Student: The target is a HEPN domain-containing protein from Cyanobacteriota: MEDYQAAHGQRDQDTGALHRGDRKIAAMHWGGCTIECLLKAMILAQIGNPQQRQWHTSQQPQPHGIERPGHDLQDALRKHQKLADRVNKFPEVRSWLSRVNDPGGHFIHLRYSADEPDSEAYKEWWTAYERLYRWLVKQTTQM

The starting minibinder has 79 residues: SIRDEILELFREKLRELVARGFDEDDAFDILDISLLVAIDEIDKNDLDPDEVIDLFKEAVEQQVDQLEAYERRRRRRRR

Predicted structure:
């Protein structure tokens, strides 16, 4: 059973460990997956019935009517209108999200890449990731 | 200290923004993001950290202008 609410914090800790170990490609990949996980948790939290806060692989359409997002973080954001509105208010947040979604190509493709980012590009990615994750967590306490 | 001065200015600006009619969550985000912008400006241009107060004030006004422009565009699209 998928539990995005329980998982996103663990994935953020994993991303931090990769960052501290200077595993740039892996950090950028897992950072993208972490934000995806958190966005999925936030999307499901919109569902009033807690028992329906999941995606069933054998059900289409889902009881709650929200399709499972893929790996594109911008597509995932569109499934949460309140959050999308807040992201769109702040160009800096949009920039962080864009950087995490596409650090030099879509983050999910980093699974199959050995192309090391340059140090400055990586520093910019880490800054965007850390700020985005923290900002999104804060939004969960405000919504 | 400069940290204490930043904290006090943050609180003052928060009260001012709320008094102007901004939603409290938006006001908080304006201020948080403005501080990050000020820090980035210092790092980018190798400025004296003591300039952070003035840079923060400038960033707040820029963030307010951007948010108000966004709200004007949003209202136009909804008409």
């Amino acid at each position: 059973m998928e539990d995005y609410q329980a998982a996103h914090g663990q994935r953020d800790q994993d991303t931090g460990a990769l960052h501290r170990g200077d595993r740039k490609i892996a950090a950028m990949h897992w950072g993208g997956c972490t934000i995806e996980c958190l966005l999925k948790a936030m999307i499901l939290a919109q569902i009033g019935n807690p028992q329906q806060r999941q995606w069933h692989t054998s059900q289409q359409p889902q009881p709650h009517g929200i399709e499972r997002p893929g790996h594109d973080l911008q597509d995932a954001l569109r499934k949460h209108q309140k959050l999308a509105d807040r992201v769109n208010k702040f160009p800096e947040v949009r920039s962080w999200l864009s950087r995490v979604n596409d650090p030099g190509g879509h983050f999910i493709h980093l699974r199959y890449s050995a192309d090391e980012p340059d140090s400055e590009a990586y520093k910019e990615w880490w800054t965007a990731y850390e700020r985005l994750y923290r900002w999104l967590v804060k939004q969960t306490t405000q919504m | 200290s400069i940290r204490d001065e930043i904290l006090e200015l943050f609180r003052e600006k928060l009260r001012e923004l709320v008094a102007r009619g901004f939603d409290e969550d938006d006001a908080f985000d304006i201020l948080d993001i403005s501080l990050l912008v000020a820090i980035d400006e210092i790092d980018k241009n190798d400025l004296d950290p003591d300039e952070v107060i003035d840079l923060f004030k400038e960033a707040v006004e820029q963030q307010v202008d951007q948010l108000e422009a966004y709200e004007r565009r949003r209202r136009r699209r909804r008409r």

Where do they meet?

Tutor: All structures and outcomes here are computed predictions, with no binding measured. The target offers a hydrophobic patch, F90, W96 and W135, bordered by E92 and the positively charged R86, K89, R131, R134 and K138. The binder's second helix lays I33 and L36 on the patch, while its D26, D29, D32 and D40 form salt bridges around it. Its third helix reaches the target's K89 and E92.

Student: Does the binder's L36->Y variant still hold onto the target as well as before?

Tutor: Yes, about as well, by prediction. Like leucine, tyrosine rests against the target's W96 and R131. It adds a hydrogen bond to R134, without clear benefit, so the starting design remains the incumbent, our best so far.

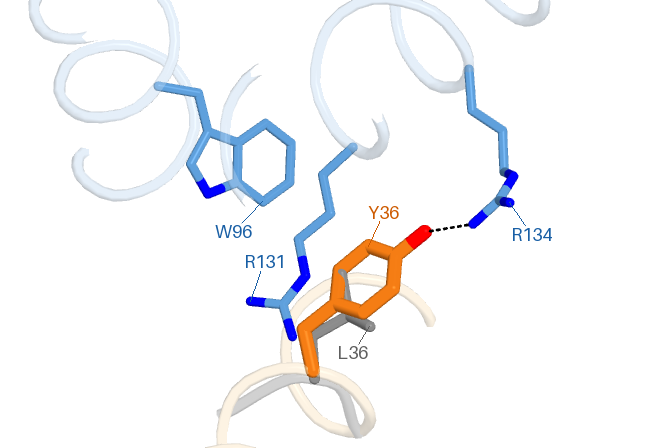
L36->Y beside the target's W96, R131 and R134, with the old side chain gray, the new one orange and target residues blue. The close-ups each come from a single predicted structure, whose polar contacts are dashed; the discussion ignores those that don't recur across predictions.

Student: Could F28->D, D32->M and D43->E together weaken the interaction?

Tutor: Yes, they are predicted to weaken it greatly. In the second helix, M32 trades a salt bridge with the target's K138 for packing against R134, W135 and K138. D28 leans on K138, which phenylalanine only grazes, and position 43 makes no lasting contact. Placing D28 beside the binder's D29 may crowd negative charges, but this trial isolates no cause.

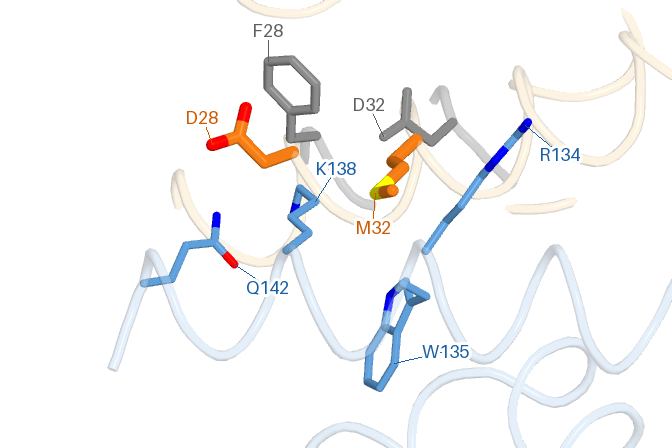
D32->M and F28->D with the target's R134, W135, K138 and Q142.

Student: Does the variant with D29->S, D32->M and L36->Y retain less affinity than the incumbent?

Tutor: No, it is predicted to hold more, and becomes the incumbent. S29 gives up salt bridges with the target's R86 and K138, but still touches F90 and hydrogen-bonds to W135. M32 covers the target's W135 and K138, and Y36 sits against W96 and R131. The binder's D25 replaces D26 as partner to R86. Uncharged side chains may suit the aromatic patch better, though the three changes share the credit.

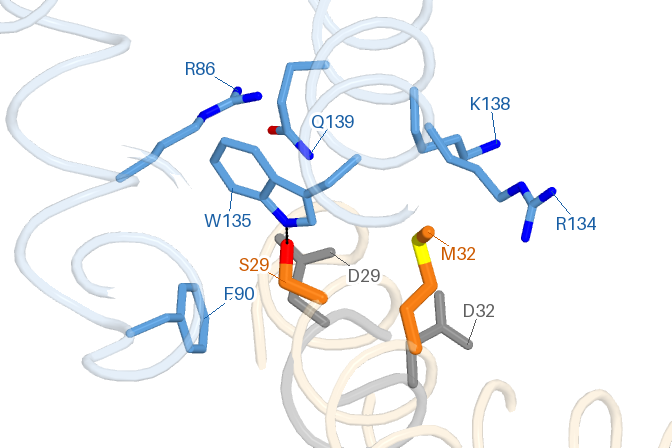
D29->S and D32->M among the target's R86, F90, W135 and K138.

Student: With F28->D alone, does this incumbent hold on as well as before?

Tutor: Yes, and even better in the model, so the change is carried forward. Phenylalanine merely lies against the target's K138, whereas aspartate forms a salt bridge with it and a hydrogen bond to Q142. Context seems to matter: unlike in the second trial, the binder's D29 is gone, perhaps leaving K138 free for a new partner.

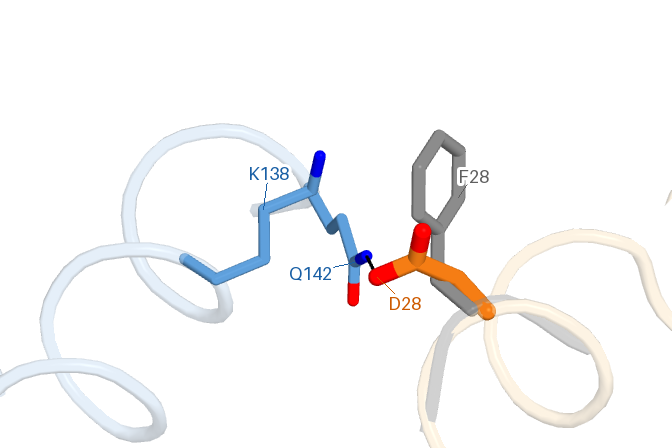
F28->D with the target's K138 and Q142.

Student: Could L14->V, D25->A and R77->P weaken the interaction?

Tutor: Yes, a large loss is expected. A25 still touches the target's Q142 but cannot pair with R86. Positions 14 and 77, in the first and third helices, have no stable target contact, though a smaller side chain and a helix-breaking proline could unsettle the binder itself.

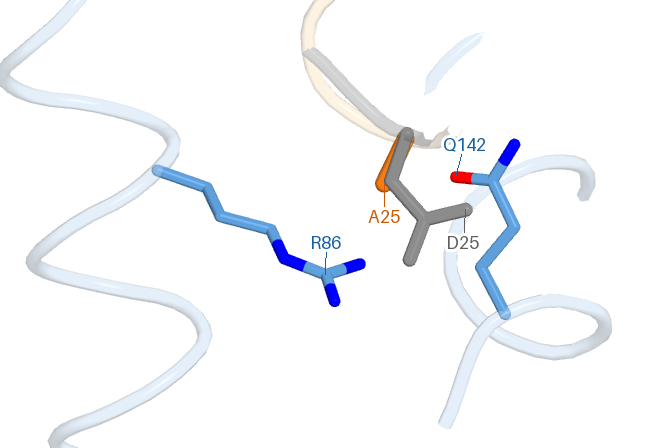
D25->A with the target's R86 and Q142.

Student: Does the E61->K variant retain less affinity than the incumbent?

Tutor: No, its predicted affinity is about the same, and the incumbent stays. Neither side chain at this third-helix position engages the target, which probably explains why reversing the charge matters little.

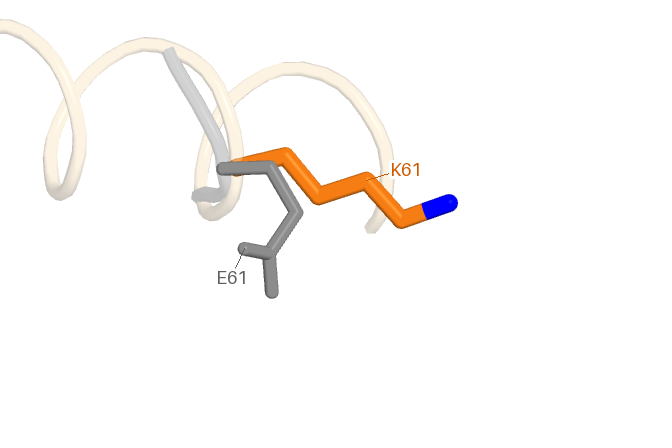
E61->K, with no target residue near enough to draw.

Student: Does the V64->A variant still hold on as well?

Tutor: No, it is modelled to hold on less well. Neither residue has a steady contact with the target, yet the binder's D28 loses its salt bridge to K138 while its L67 gains contact with F90. Trimming this third-helix side chain may shift how the helices sit together.

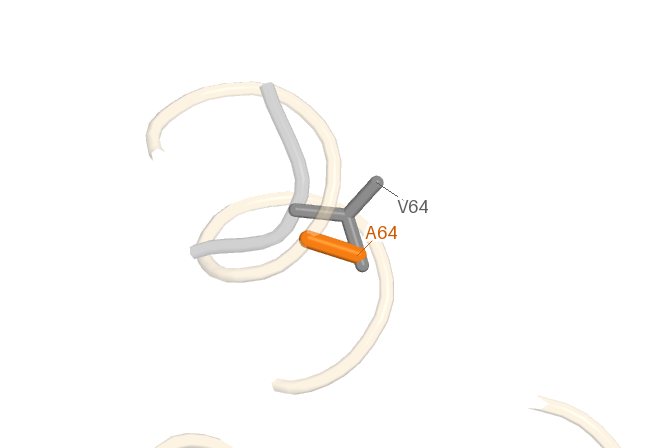
V64->A, with no target residue within drawing range.

Student: Could I30->V, M32->Y and R74->K weaken the interaction?

Tutor: Unlikely; it is predicted to stay similar, so none is kept. Y32 extends methionine's packing on the target's R134 and W135 to W96 and K138, and hydrogen-bonds to the backbone of R131 and W135. However, the binder's Y36 loses W96, possibly offsetting that gain. Position 30 still only brushes F90, and 74 remains out of contact.

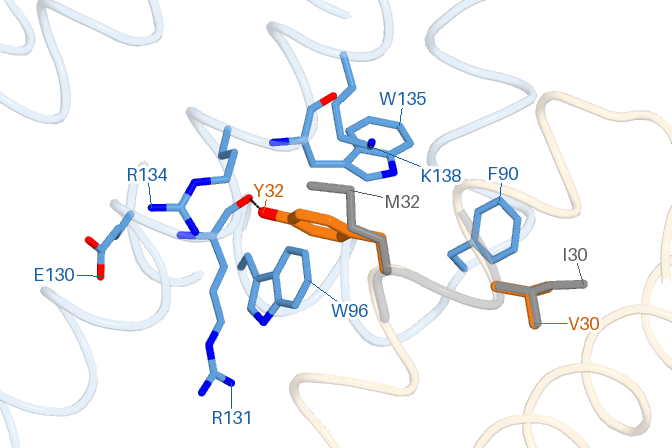
M32->Y and I30->V near the target's F90, W96, R131, R134, W135 and K138.

Student: Does the variant with S29->G, Y36->I and D40->A retain less affinity?

Tutor: Yes, far less is predicted. No reliable bound arrangement emerges, so its contacts are unknown. The changes remove the groups that hydrogen-bond to the target's W135 and R134, along with the charge that pairs with R131. Glycine may also loosen the helix.

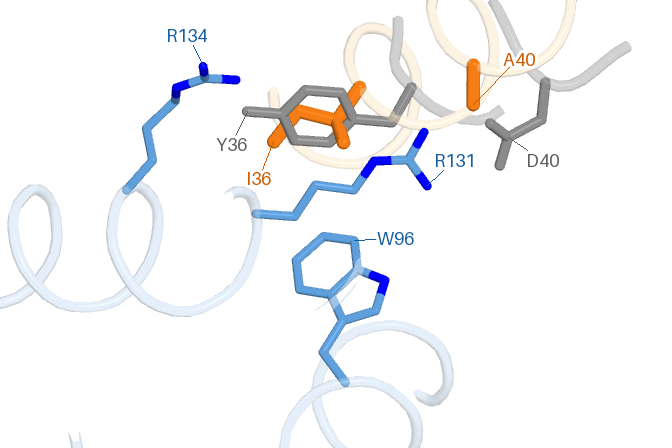
Y36->I and D40->A with the target's W96, R131 and R134.

Student: With Y36->L, D40->E and E71->Y, does the binder hold on as well as before?

Tutor: No, its computed hold is much weaker. L36 keeps the target's W96 and R131, adding a backbone hydrogen bond with the latter, but loses the bond to R134. E40 still pairs with R131. In the third helix, Y71 replaces a salt bridge to the target's K89 with a hydrogen bond. That lost charge pair may contribute, but the contacts hardly explain so large a drop.

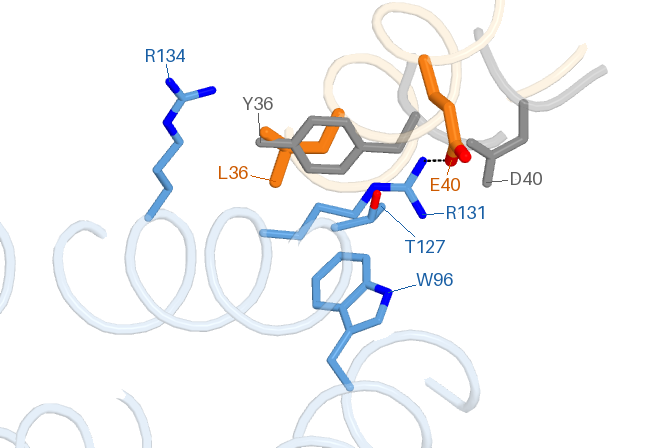
Y36->L and D40->E with the target's W96, T127, R131 and R134.

Student: Could I30->F, I33->Q and D40->E weaken the interaction?

Tutor: Yes, severely, according to the prediction, which cannot place this binder with confidence. The incumbent's I33 lies against the target's F90 and E92, so glutamine would bring a polar group to a largely hydrophobic spot. Phenylalanine at 30 might also crowd F90, and E40 lengthens the partner of R131.

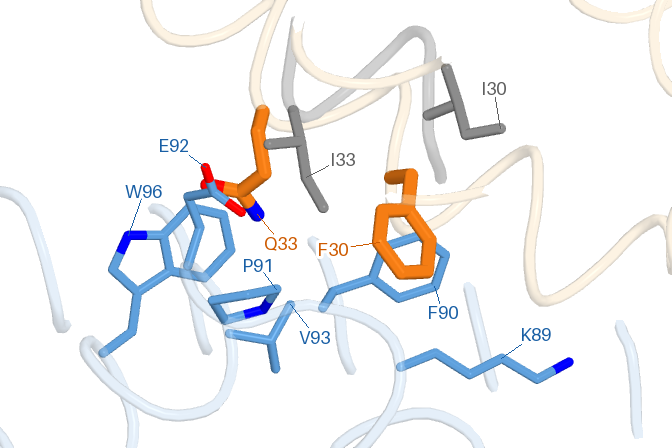
I33->Q and I30->F laid onto the incumbent's pose, near the target's F90, E92, V93 and W96.

Student: Does the variant with D25->N, D26->F and R74->E retain less affinity?

Tutor: Yes, much less is expected, and its position on the target is uncertain. The incumbent's D25 and D26 pair with the target's R86 and K89, so removing both charges plausibly releases that edge. Its R74 has no lasting contact to lose.

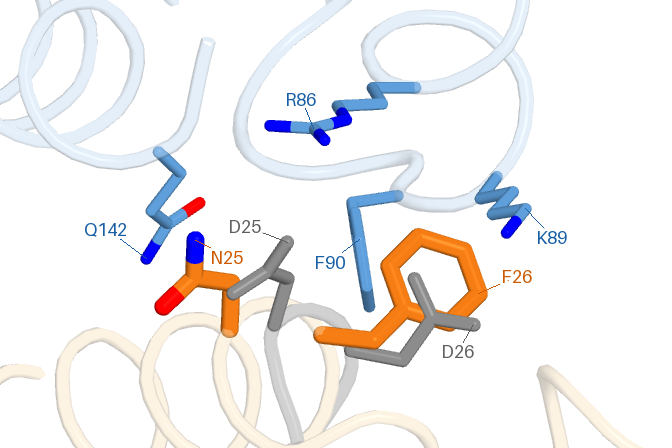
D25->N and D26->F laid onto the incumbent's pose, near the target's R86, K89, F90 and Q142.

Student: Does the variant with I33->M, Q66->F and L67->I still hold on as well?

Tutor: No, it is predicted to hold on far less well. M33 reaches beyond the target's F90 and E92 to V93, W96 and W135. F66 meets K89 and P91, where glutamine scarcely reaches the target, and I67 adds F90. Meanwhile, the binder's D26 loses its packing against K89, and D28 its hydrogen bond to Q142. The new packing may displace the polar edge, so touching more need not mean fitting better.

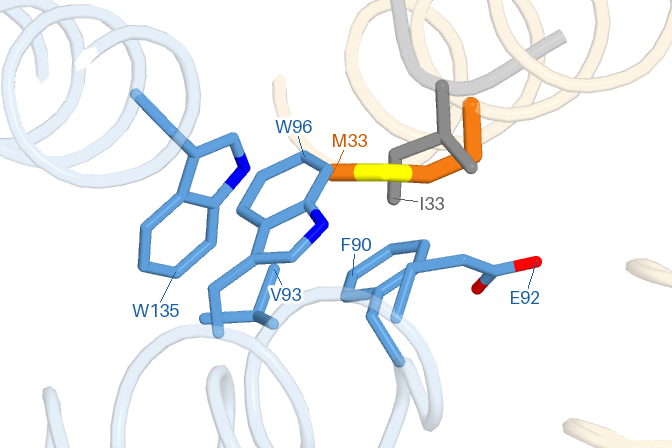
I33->M among the target's F90, E92, V93, W96 and W135.

Student: Could S29->T weaken the interaction?

Tutor: Yes, weaker binding is predicted. Threonine preserves serine's contact with the target's F90 and hydrogen bond to W135, and also presses against W135. The binder's D28 loses its bond to Q142, suggesting that even one extra methyl group nudges the helix.

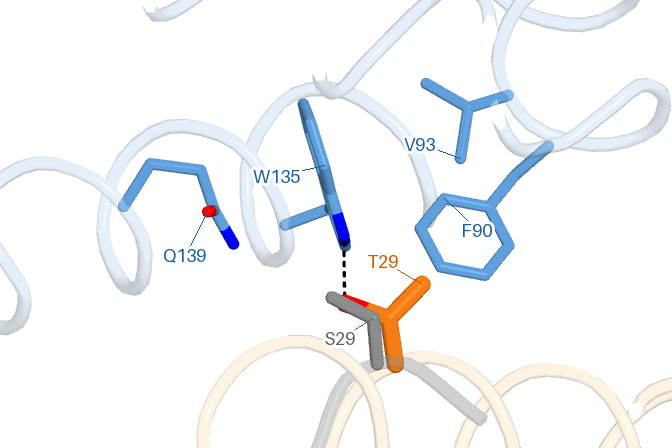
S29->T with the target's F90, V93, W135 and Q139.

Student: Does the variant with D26->E, D28->L and R74->E retain less affinity?

Tutor: Yes, its modelled affinity is far lower. E26 keeps the salt bridge to the target's K89 but not the packing, and position 74 stays out of contact. L28 forfeits both the salt bridge to K138 and the hydrogen bond to Q142, probably a substantial part of the cost.

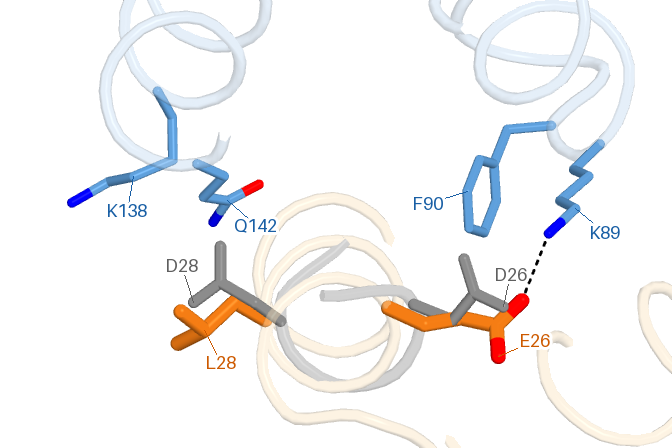
D26->E and D28->L with the target's K89, F90, K138 and Q142.

Student: With D25->S, D28->W and R74->A, does the binder hold on as well as before?

Tutor: No, it is expected to hold on less well. S25 exchanges the salt bridge with the target's R86 for hydrogen bonds to R86 and Q139. W28 rests on K138 without aspartate's polar bonds, and A74, like arginine, makes no steady contact. The substitute contacts may only partly repay the lost charge pairs.

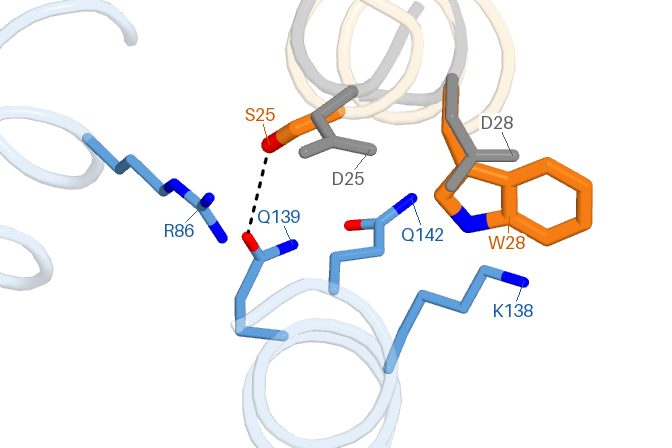
D25->S and D28->W with the target's R86, K138, Q139 and Q142.

Student: Which design comes out best overall?

Tutor: The fourth trial's design, carrying F28->D, D29->S, D32->M and L36->Y, has a confidently modelled interface and is predicted to bind better than the start: SIRDEILELFREKLRELVARGFDEDDADSILMISLYVAIDEIDKNDLDPDEVIDLFKEAVEQQVDQLEAYERRRRRRRR

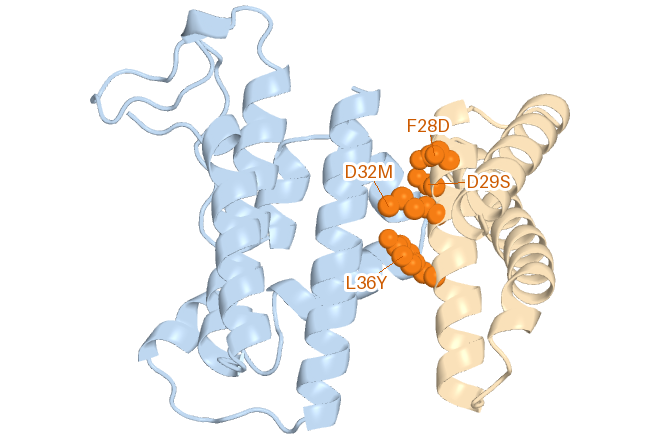
The whole final complex, with the target pale blue, the binder pale orange and side chains that differ from the start as orange spheres.

Student: What does this target want from a binder?

Tutor: The predictions favor a helix with an uncharged center and acidic edges. Centrally, they favor the binder's small S29 bonding to the target's W135, I33 against F90, and sizeable side chains at 32 and 36 over W135 and W96. Tyrosine appears tolerable at 32, and leucine matches tyrosine at 36 in the starting design.

Around that center, they favor the binder's D25 facing R86, D26 and E71 facing K89, D28 facing K138 and Q142, and D40 facing R131. Of these, only D28 is tested alone.

They disfavor enlarging S29 or trimming V64, even though the latter lies outside the interface. Combinations that strip the edge charges, or put glutamine or methionine at 33, also fare poorly.